The target is a DUF952 domain-containing protein from Acaryochloridaceae.

Target sequence: MWENKSILKVGMIFPIRTDARLKTMIFHIAQAIDWQAAQAAGVYKASSLANEGFIHCSDQHQVLEVAHRLFQNRQDLVLIEINPQCLDVEVRYENCEGGEEQYPHIYGMIPLKAIITVFPFMPEAGVFTLPLELRS

Starting binder: QKKYKYKLTREERKEFLDFYVKVTLEFNKIYKGNPKDFRKQFREFVKKRKLNPKILEYMKEYFFPQ

Predicted structure:
């Protein structure tokens, strides 16, 4: 069961979320060229931010399903590991496509300080596998 | 343990990522081949480049697993 807790305190407007998913990394599949641009700009932006108001992300176990569903023929990708505790914008777990799962959405730009690791993310014959560092 | 075999320093990981991004962008500019064969042809493109031997070994395991 997933639950967002908000606590308003004197001197604070945005409370810290306490859900266990907030204490683990979230992931974003990006084009290599957009990552290159982010290094120059100091922040990462996806086109969905302008078009939908948020950046689409995944928990680790959701990455491969998303990759196969949305990125199957893309060869120019990186997988961006993000610490949500380092974001200064809201993260919401939402169902945007009518399926059974909720996905983390970042409601703003991602500063480089929140980007922990960037992995090459290239399929072989249309099949994605997780980066070596993330396999268990 | 296989995790021990694949451990890169922070500097080596940056070198690996920078190589991947550069080569991918270069290859995409000039290559318009079948998407299903991209990794196979990417491998051939990469073979012609000199890399740090440790990075090359890591790259082989990363992209060309057994």
């Amino acid at each position: 069961m997933w639950e967002n807790k908000s606590i308003l305190k004197v001197g604070m407007i945005f409370p810290i979320r306490t859900d266990a998913r907030l204490k683990t990394m979230i992931f974003h599949i990006a084009q290599a060229i957009d990552w290159q641009a982010a290094q120059a700009a100091g922040v990462y932006k996806a086109s969905s931010l302008a078009n939908e108001g948020f950046i689409h992300c995944s928990d680790q176990h959701q990455v491969l399903e998303v990759a196969h569903r949305l990125f199957q023929n893309r060869q120019d990708l990186v997988l961006i590991e993000i610490n949500p505790q380092c974001l200064d914008v809201e993260v919401r777990y939402e169902n945007c496509e009518g399926g059974e799962e909720q996905y983390p959405h970042i409601y703003g730009m991602i500063p480089l300080k929140a980007i922990i690791t960037v992995f090459p993310f290239m399929p072989e014959a249309g099949v994605f596998t997780l980066p070596l560092e993330l396999r268990s | 343990q296989k995790k021990y075999k694949y451990k890169l320093t922070r500097e080596e990981r940056k070198e690996f990522l920078d190589f991947y991004v550069k080569v991918t962008l270069e290859f995409n500019k000039i290559y318009k081949g079948n998407p299903k064969d991209f990794r196979k042809q990417f491998r051939e493109f990469v073979k012609k480049r000199k890399l740090n031997p440790k990075i090359l070994e890591y790259m082989k395991e990363y992209f060309f697993p057994q």

All structures and binding effects here are computed estimates that would take experiments to confirm.

What does Y20->L + R39->M + Y62->W do to the starting binder? All three original residues hydrogen-bond to the target's backbone, and R39 also pairs with target E124. Predicted affinity falls sharply, and no reliable pose emerges. Lost polar anchors may be responsible, though the edits cannot be separated.

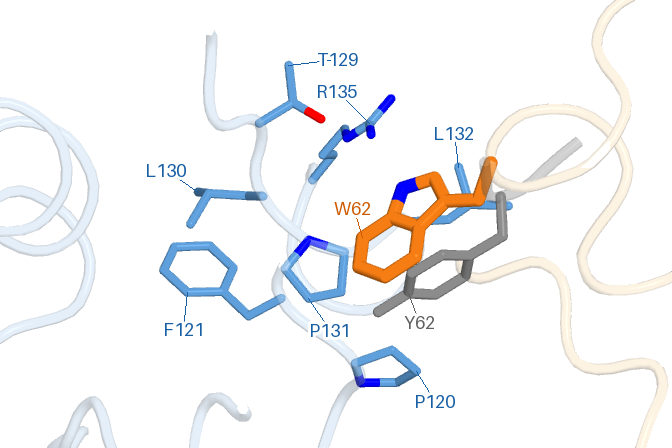
Binder edit Y62->W, with the old side chain gray, the new one orange, and target residues including P120, P131 and L132 blue. The close-ups each come from a single predicted structure, whose polar contacts are dashed; only those that persist from model to model count as bonds in the text.

With the start still the baseline, how does L17->F + P35->A + Y62->F fare? Binder L17 and Y62 both rest on target P120, while P35 grazes target Q75. This mutant is expected to be a much weaker binder. Its placement is uncertain, so crowding at 17 and the missing hydroxyl at 62 are only possible causes.

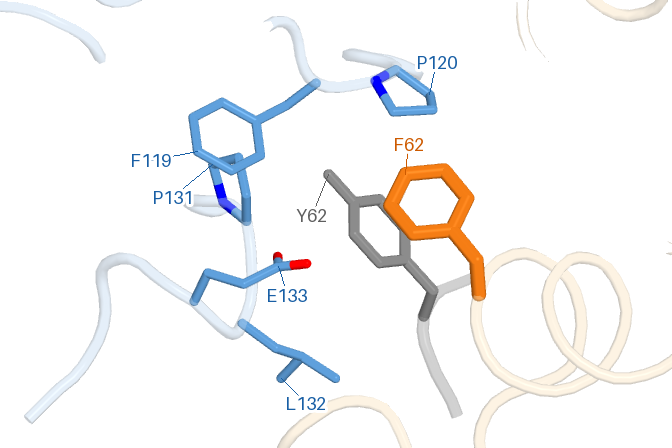
Y62->F beside target P120, P131 and E133.

What follows from R13->G + L17->F + Y20->W? Binder R13 forms a salt bridge with target E133, while L17 and Y20 cover target V118, P120 and V78. The combination is computed to be strongly unfavorable and yields no dependable complex. Glycine cannot keep the bridge, and the larger rings may fit poorly.

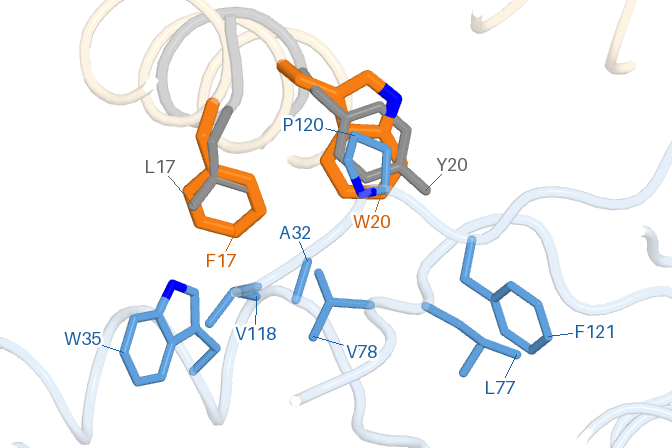
Y20->W + L17->F near target V78, V118 and P120.

How about Y20->W + L25->F + K36->Y? Binder Y20 bonds to the backbone of target L77, L25 touches target I33, and K36 has no regular partner. Predicted affinity falls steeply, leaving the baseline unchanged. No clear pose explains why, although replacing Y20 is a recurring suspect.

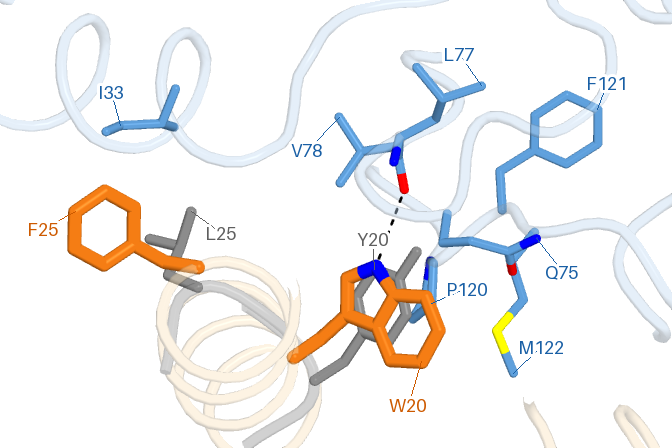
Y20->W + L25->F near target I33, L77 and V78.

What happens with R39->H alone? The arginine bonds to the target backbone at M122 and P123 and pairs with target E124. Predicted affinity rises greatly, and this mutant becomes the baseline. Histidine lies against all three residues, keeping the P123 bond but losing the M122 bond and salt bridge. Elsewhere, binder R13 gains a backbone bond to target V118. A compact ring may help the binder settle against this loop, though the contacts hardly explain so large a gain.

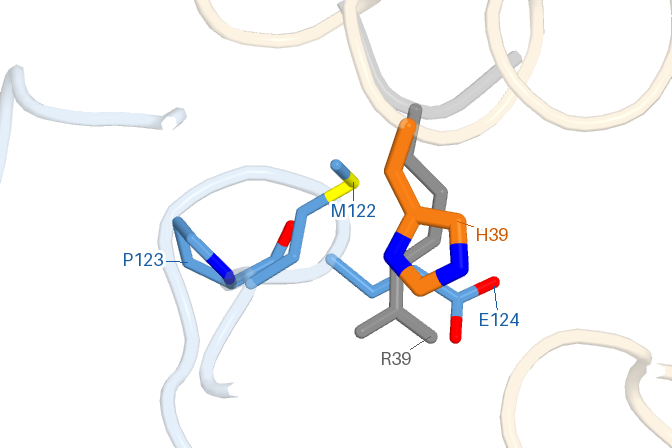
R39->H beside target M122, P123 and E124.

Where does K2->R + L17->I + T24->V lead? Binder K2 has no lasting contact, L17 now touches target W35 and V118, and T24 meets target D76. The set is computed to be favorable and is carried forward. In the binder's first helix, I17 spans target V118, F119 and P120, V24 stays on D76, and D18 and N28 gain hydrogen bonds to target Q39 and D76. R2 finds no steady partner. Branched isoleucine may suit the target strand, but its share is not isolated.

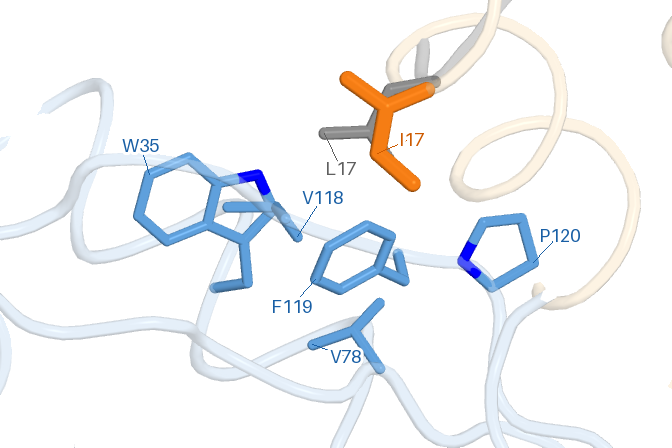
L17->I near target W35, V118, F119 and P120.

Does K14->A matter? This first-helix lysine only brushes target Q39. Predicted affinity holds about level, so the baseline stays. Alanine makes no persistent contact, suggesting that the lysine's glancing touch contributes little.

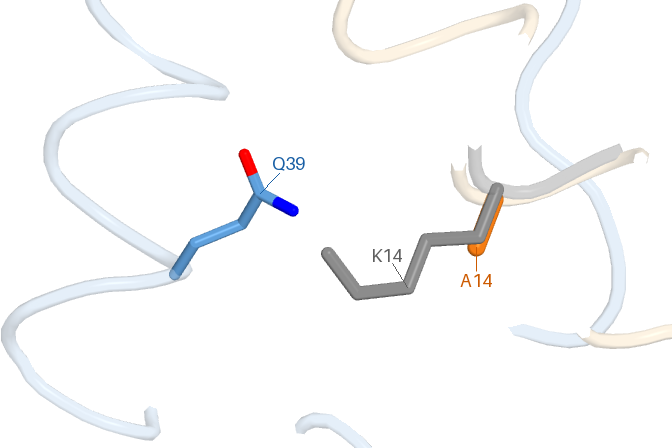
K14->A beside target Q39.

What is the effect of Y4->L + F19->S + E57->D? Binder Y4, in a loop, rests on target L132, while the helical F19 and E57 lack steady target partners. The mutant is expected to be a stronger binder and becomes the baseline. L4 reaches both L132 and E133 on the target, while S19 and D57 remain unengaged. A better leucine fit is plausible, although the other edits could act indirectly.

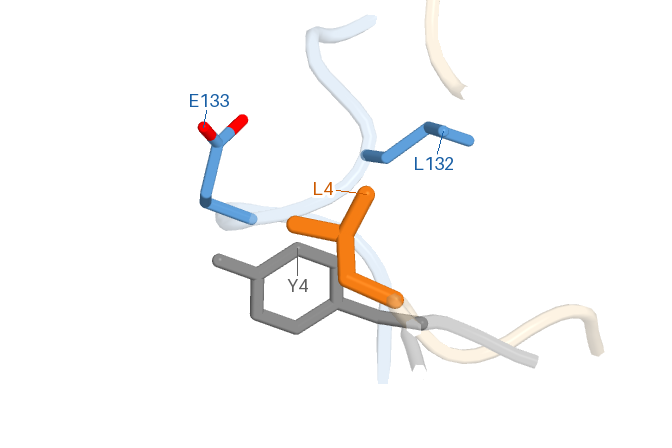
Y4->L beside target L132 and E133.

How does R2->L + F38->W + R43->M compare? Binder R2 skims target L132, F38 contacts target Q75 and M122, and R43 forms a salt bridge with target E124. Predicted affinity falls, and the edits are dropped. W38 keeps the same partners, but L2 and M43 have none, and binder V24 and N28 lose target D76. The missing charge pair or a shift around the larger ring could be the cost.

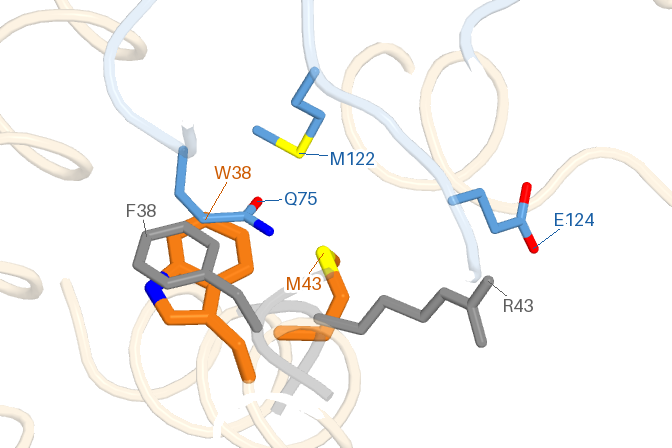
F38->W + R43->M near target Q75, M122 and E124.

What if I17->L + V24->T + H39->R restores three starting residues? The baseline residues touch the target at V118 to P120, D76, and M122 to E124, respectively. The change is computed to be roughly neutral, and the baseline stands. L17 keeps only V118, T24 adds target M122, and R39 bonds to that methionine's backbone. The contacts do not explain why undoing earlier edits costs so little; their value may depend on the surrounding sequence.

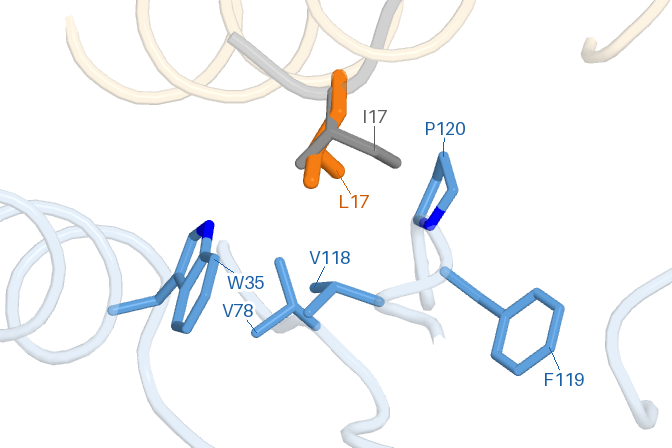
I17->L near target V118, F119 and P120.

What comes of R13->L + Y20->K + F38->L? Binder R13 engages target T117, V118 and E133, Y20 meets target L77, V78 and P120, and F38 touches target Q75 and M122. A far weaker binder is expected, with no trustworthy pose. Leucine cannot reproduce arginine's polar bonds, and lysine may bring a charge onto a nonpolar patch.

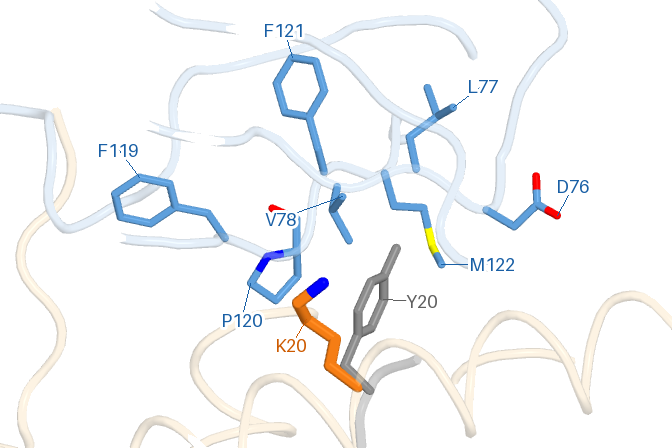
Y20->K, overlaid on the baseline pose, near target L77, V78 and P120.

And Y20->I by itself? The tyrosine lies against target V78 and P120 while hydrogen-bonding to the L77 backbone. This edit is computed to be highly unfavorable and is discarded. Isoleucine retains only P120, and binder L4, R13 and V24 also lose contacts. Hydrophobicity alone seems insufficient here: the site probably needs tyrosine's ring, reach and hydroxyl.

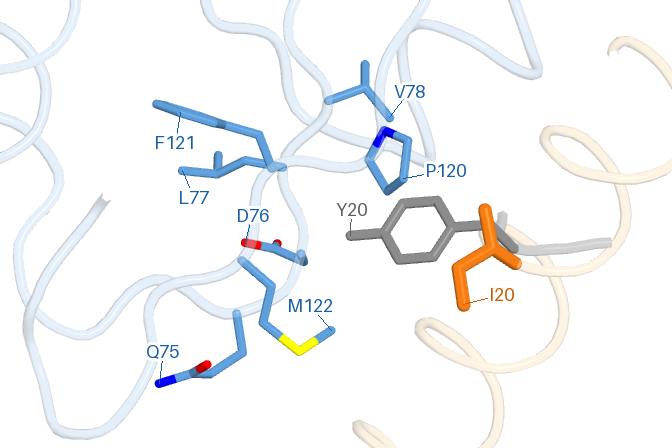
Y20->I near target L77, V78 and P120.

How does the baseline respond to Q1->N + V24->T + H39->K? Binder Q1 touches target R135 and S136, V24 meets target D76, and H39 lines the target's M122 to E124 loop. Predicted affinity is essentially unchanged, so nothing is adopted. N1 bonds to the S136 backbone, T24 makes only glancing contacts, and K39 trades the P123 backbone bond for an E124 salt bridge. Gains and losses may cancel.

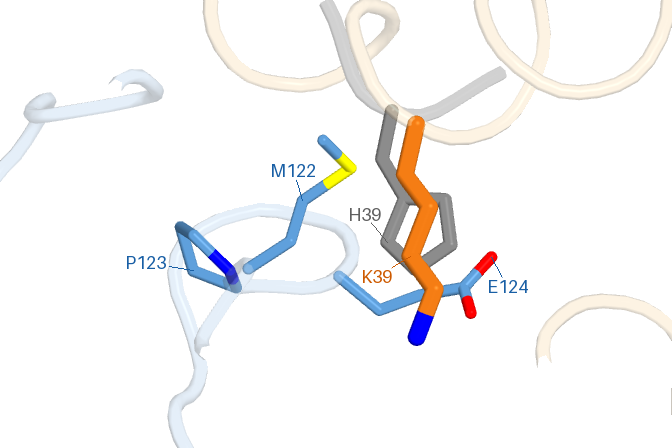
H39->K beside target M122, P123 and E124.

What does L4->N + L25->M + K36->F bring? Binder L4 contacts target L132 and E133, L25 covers target A32 and I33, and K36 touches target A125. The mutant is expected to bind about as well as the baseline, which is retained. N4 disengages, M25 adds target Q36, and F36 stays on A125. These positions may be tolerant, or the edits may offset one another.

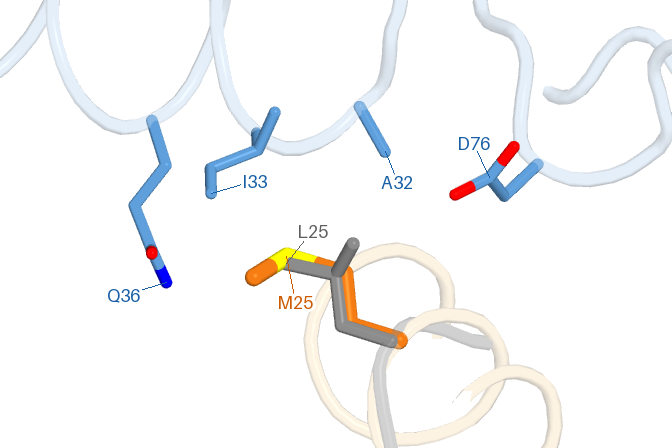
L25->M near target A32, I33 and Q36.

What results from R13->E + D18->N + Y20->P? The original residues bond to target E133 and V118, Q39, and L77, respectively. Predicted affinity falls far below the baseline's, and the binder cannot be placed reliably. Glutamate may repel target E133, while proline removes the tyrosine anchor and probably distorts the first helix.

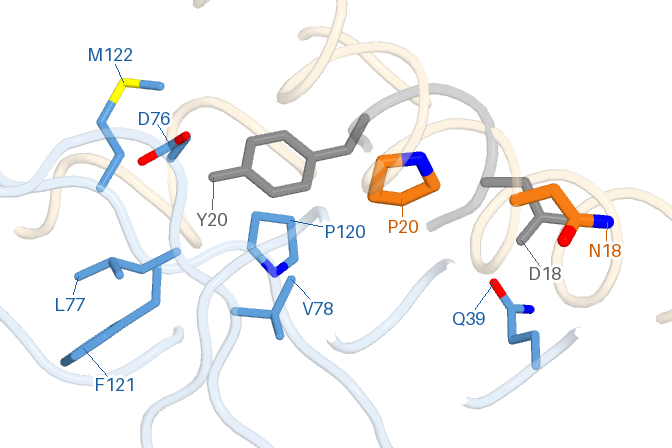
Y20->P + D18->N, overlaid on the baseline pose, near target Q39, L77 and V78.

How does F38->L + Y58->R + Y62->R turn out? Binder F38 meets target Q75 and M122, both tyrosines hydrogen-bond to target E133, and Y62 also covers target P120 and P131. The set is computed to be very unfavorable and is not kept. L38 adds target P123 and R62 bonds to the P120 backbone, but neither new arginine engages E133, and binder R13 loses its hold on the target. Positive charge near an acidic residue apparently cannot replace a good fit, though no single edit can be blamed.

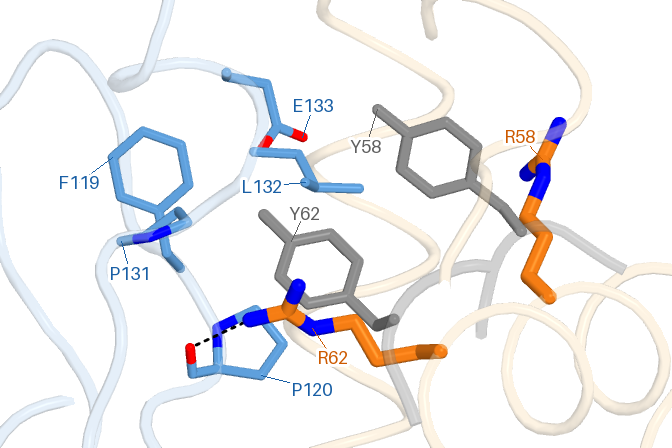
Y62->R + Y58->R near target P120, P131 and E133.

The best design carries K2->R + Y4->L + L17->I + F19->S + T24->V + R39->H + E57->D. It has a confidently modelled interface and is expected to be a much stronger binder than the start.

Final binder: QRKLKYKLTREERKEFIDSYVKVVLEFNKIYKGNPKDFHKQFREFVKKRKLNPKILDYMKEYFFPQ

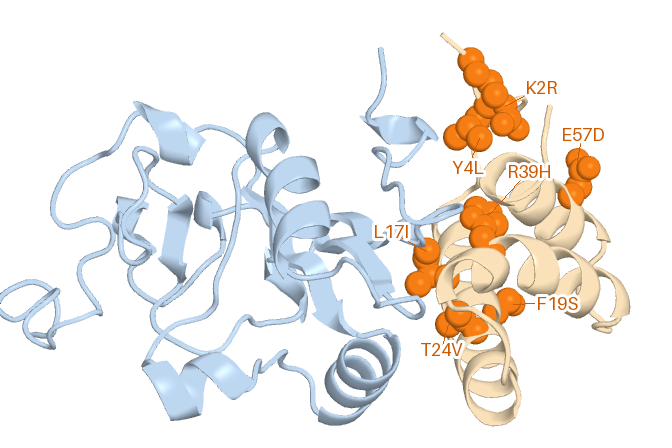
The final complex, with the target pale blue, the binder pale orange, and side chains that differ from the start as orange spheres.

The predictions most clearly favor tyrosine at binder position 20, bonding to the backbone of target L77 and covering V78 and P120. Around it, the favored design places nonpolar F16, I17, F38, F42 and F63 over the target's V118 to M122 stretch. Binder R13, Y58 and Y62 supply a positive charge and hydroxyls to target E133, although they are only ever edited in combinations.

At binder position 39, histidine gives the clearest single predicted gain, yet arginine and lysine are accommodated in later combinations, suggesting a polar side chain able to engage the target's M122 to E124 loop. Binder R43 supplies the salt bridge there, while positions 4, 14, 24, 25 and 36 appear more flexible. The predictions disfavor replacing Y20, as well as combinations that remove R13 or Y62 or that enlarge F38 while removing R43.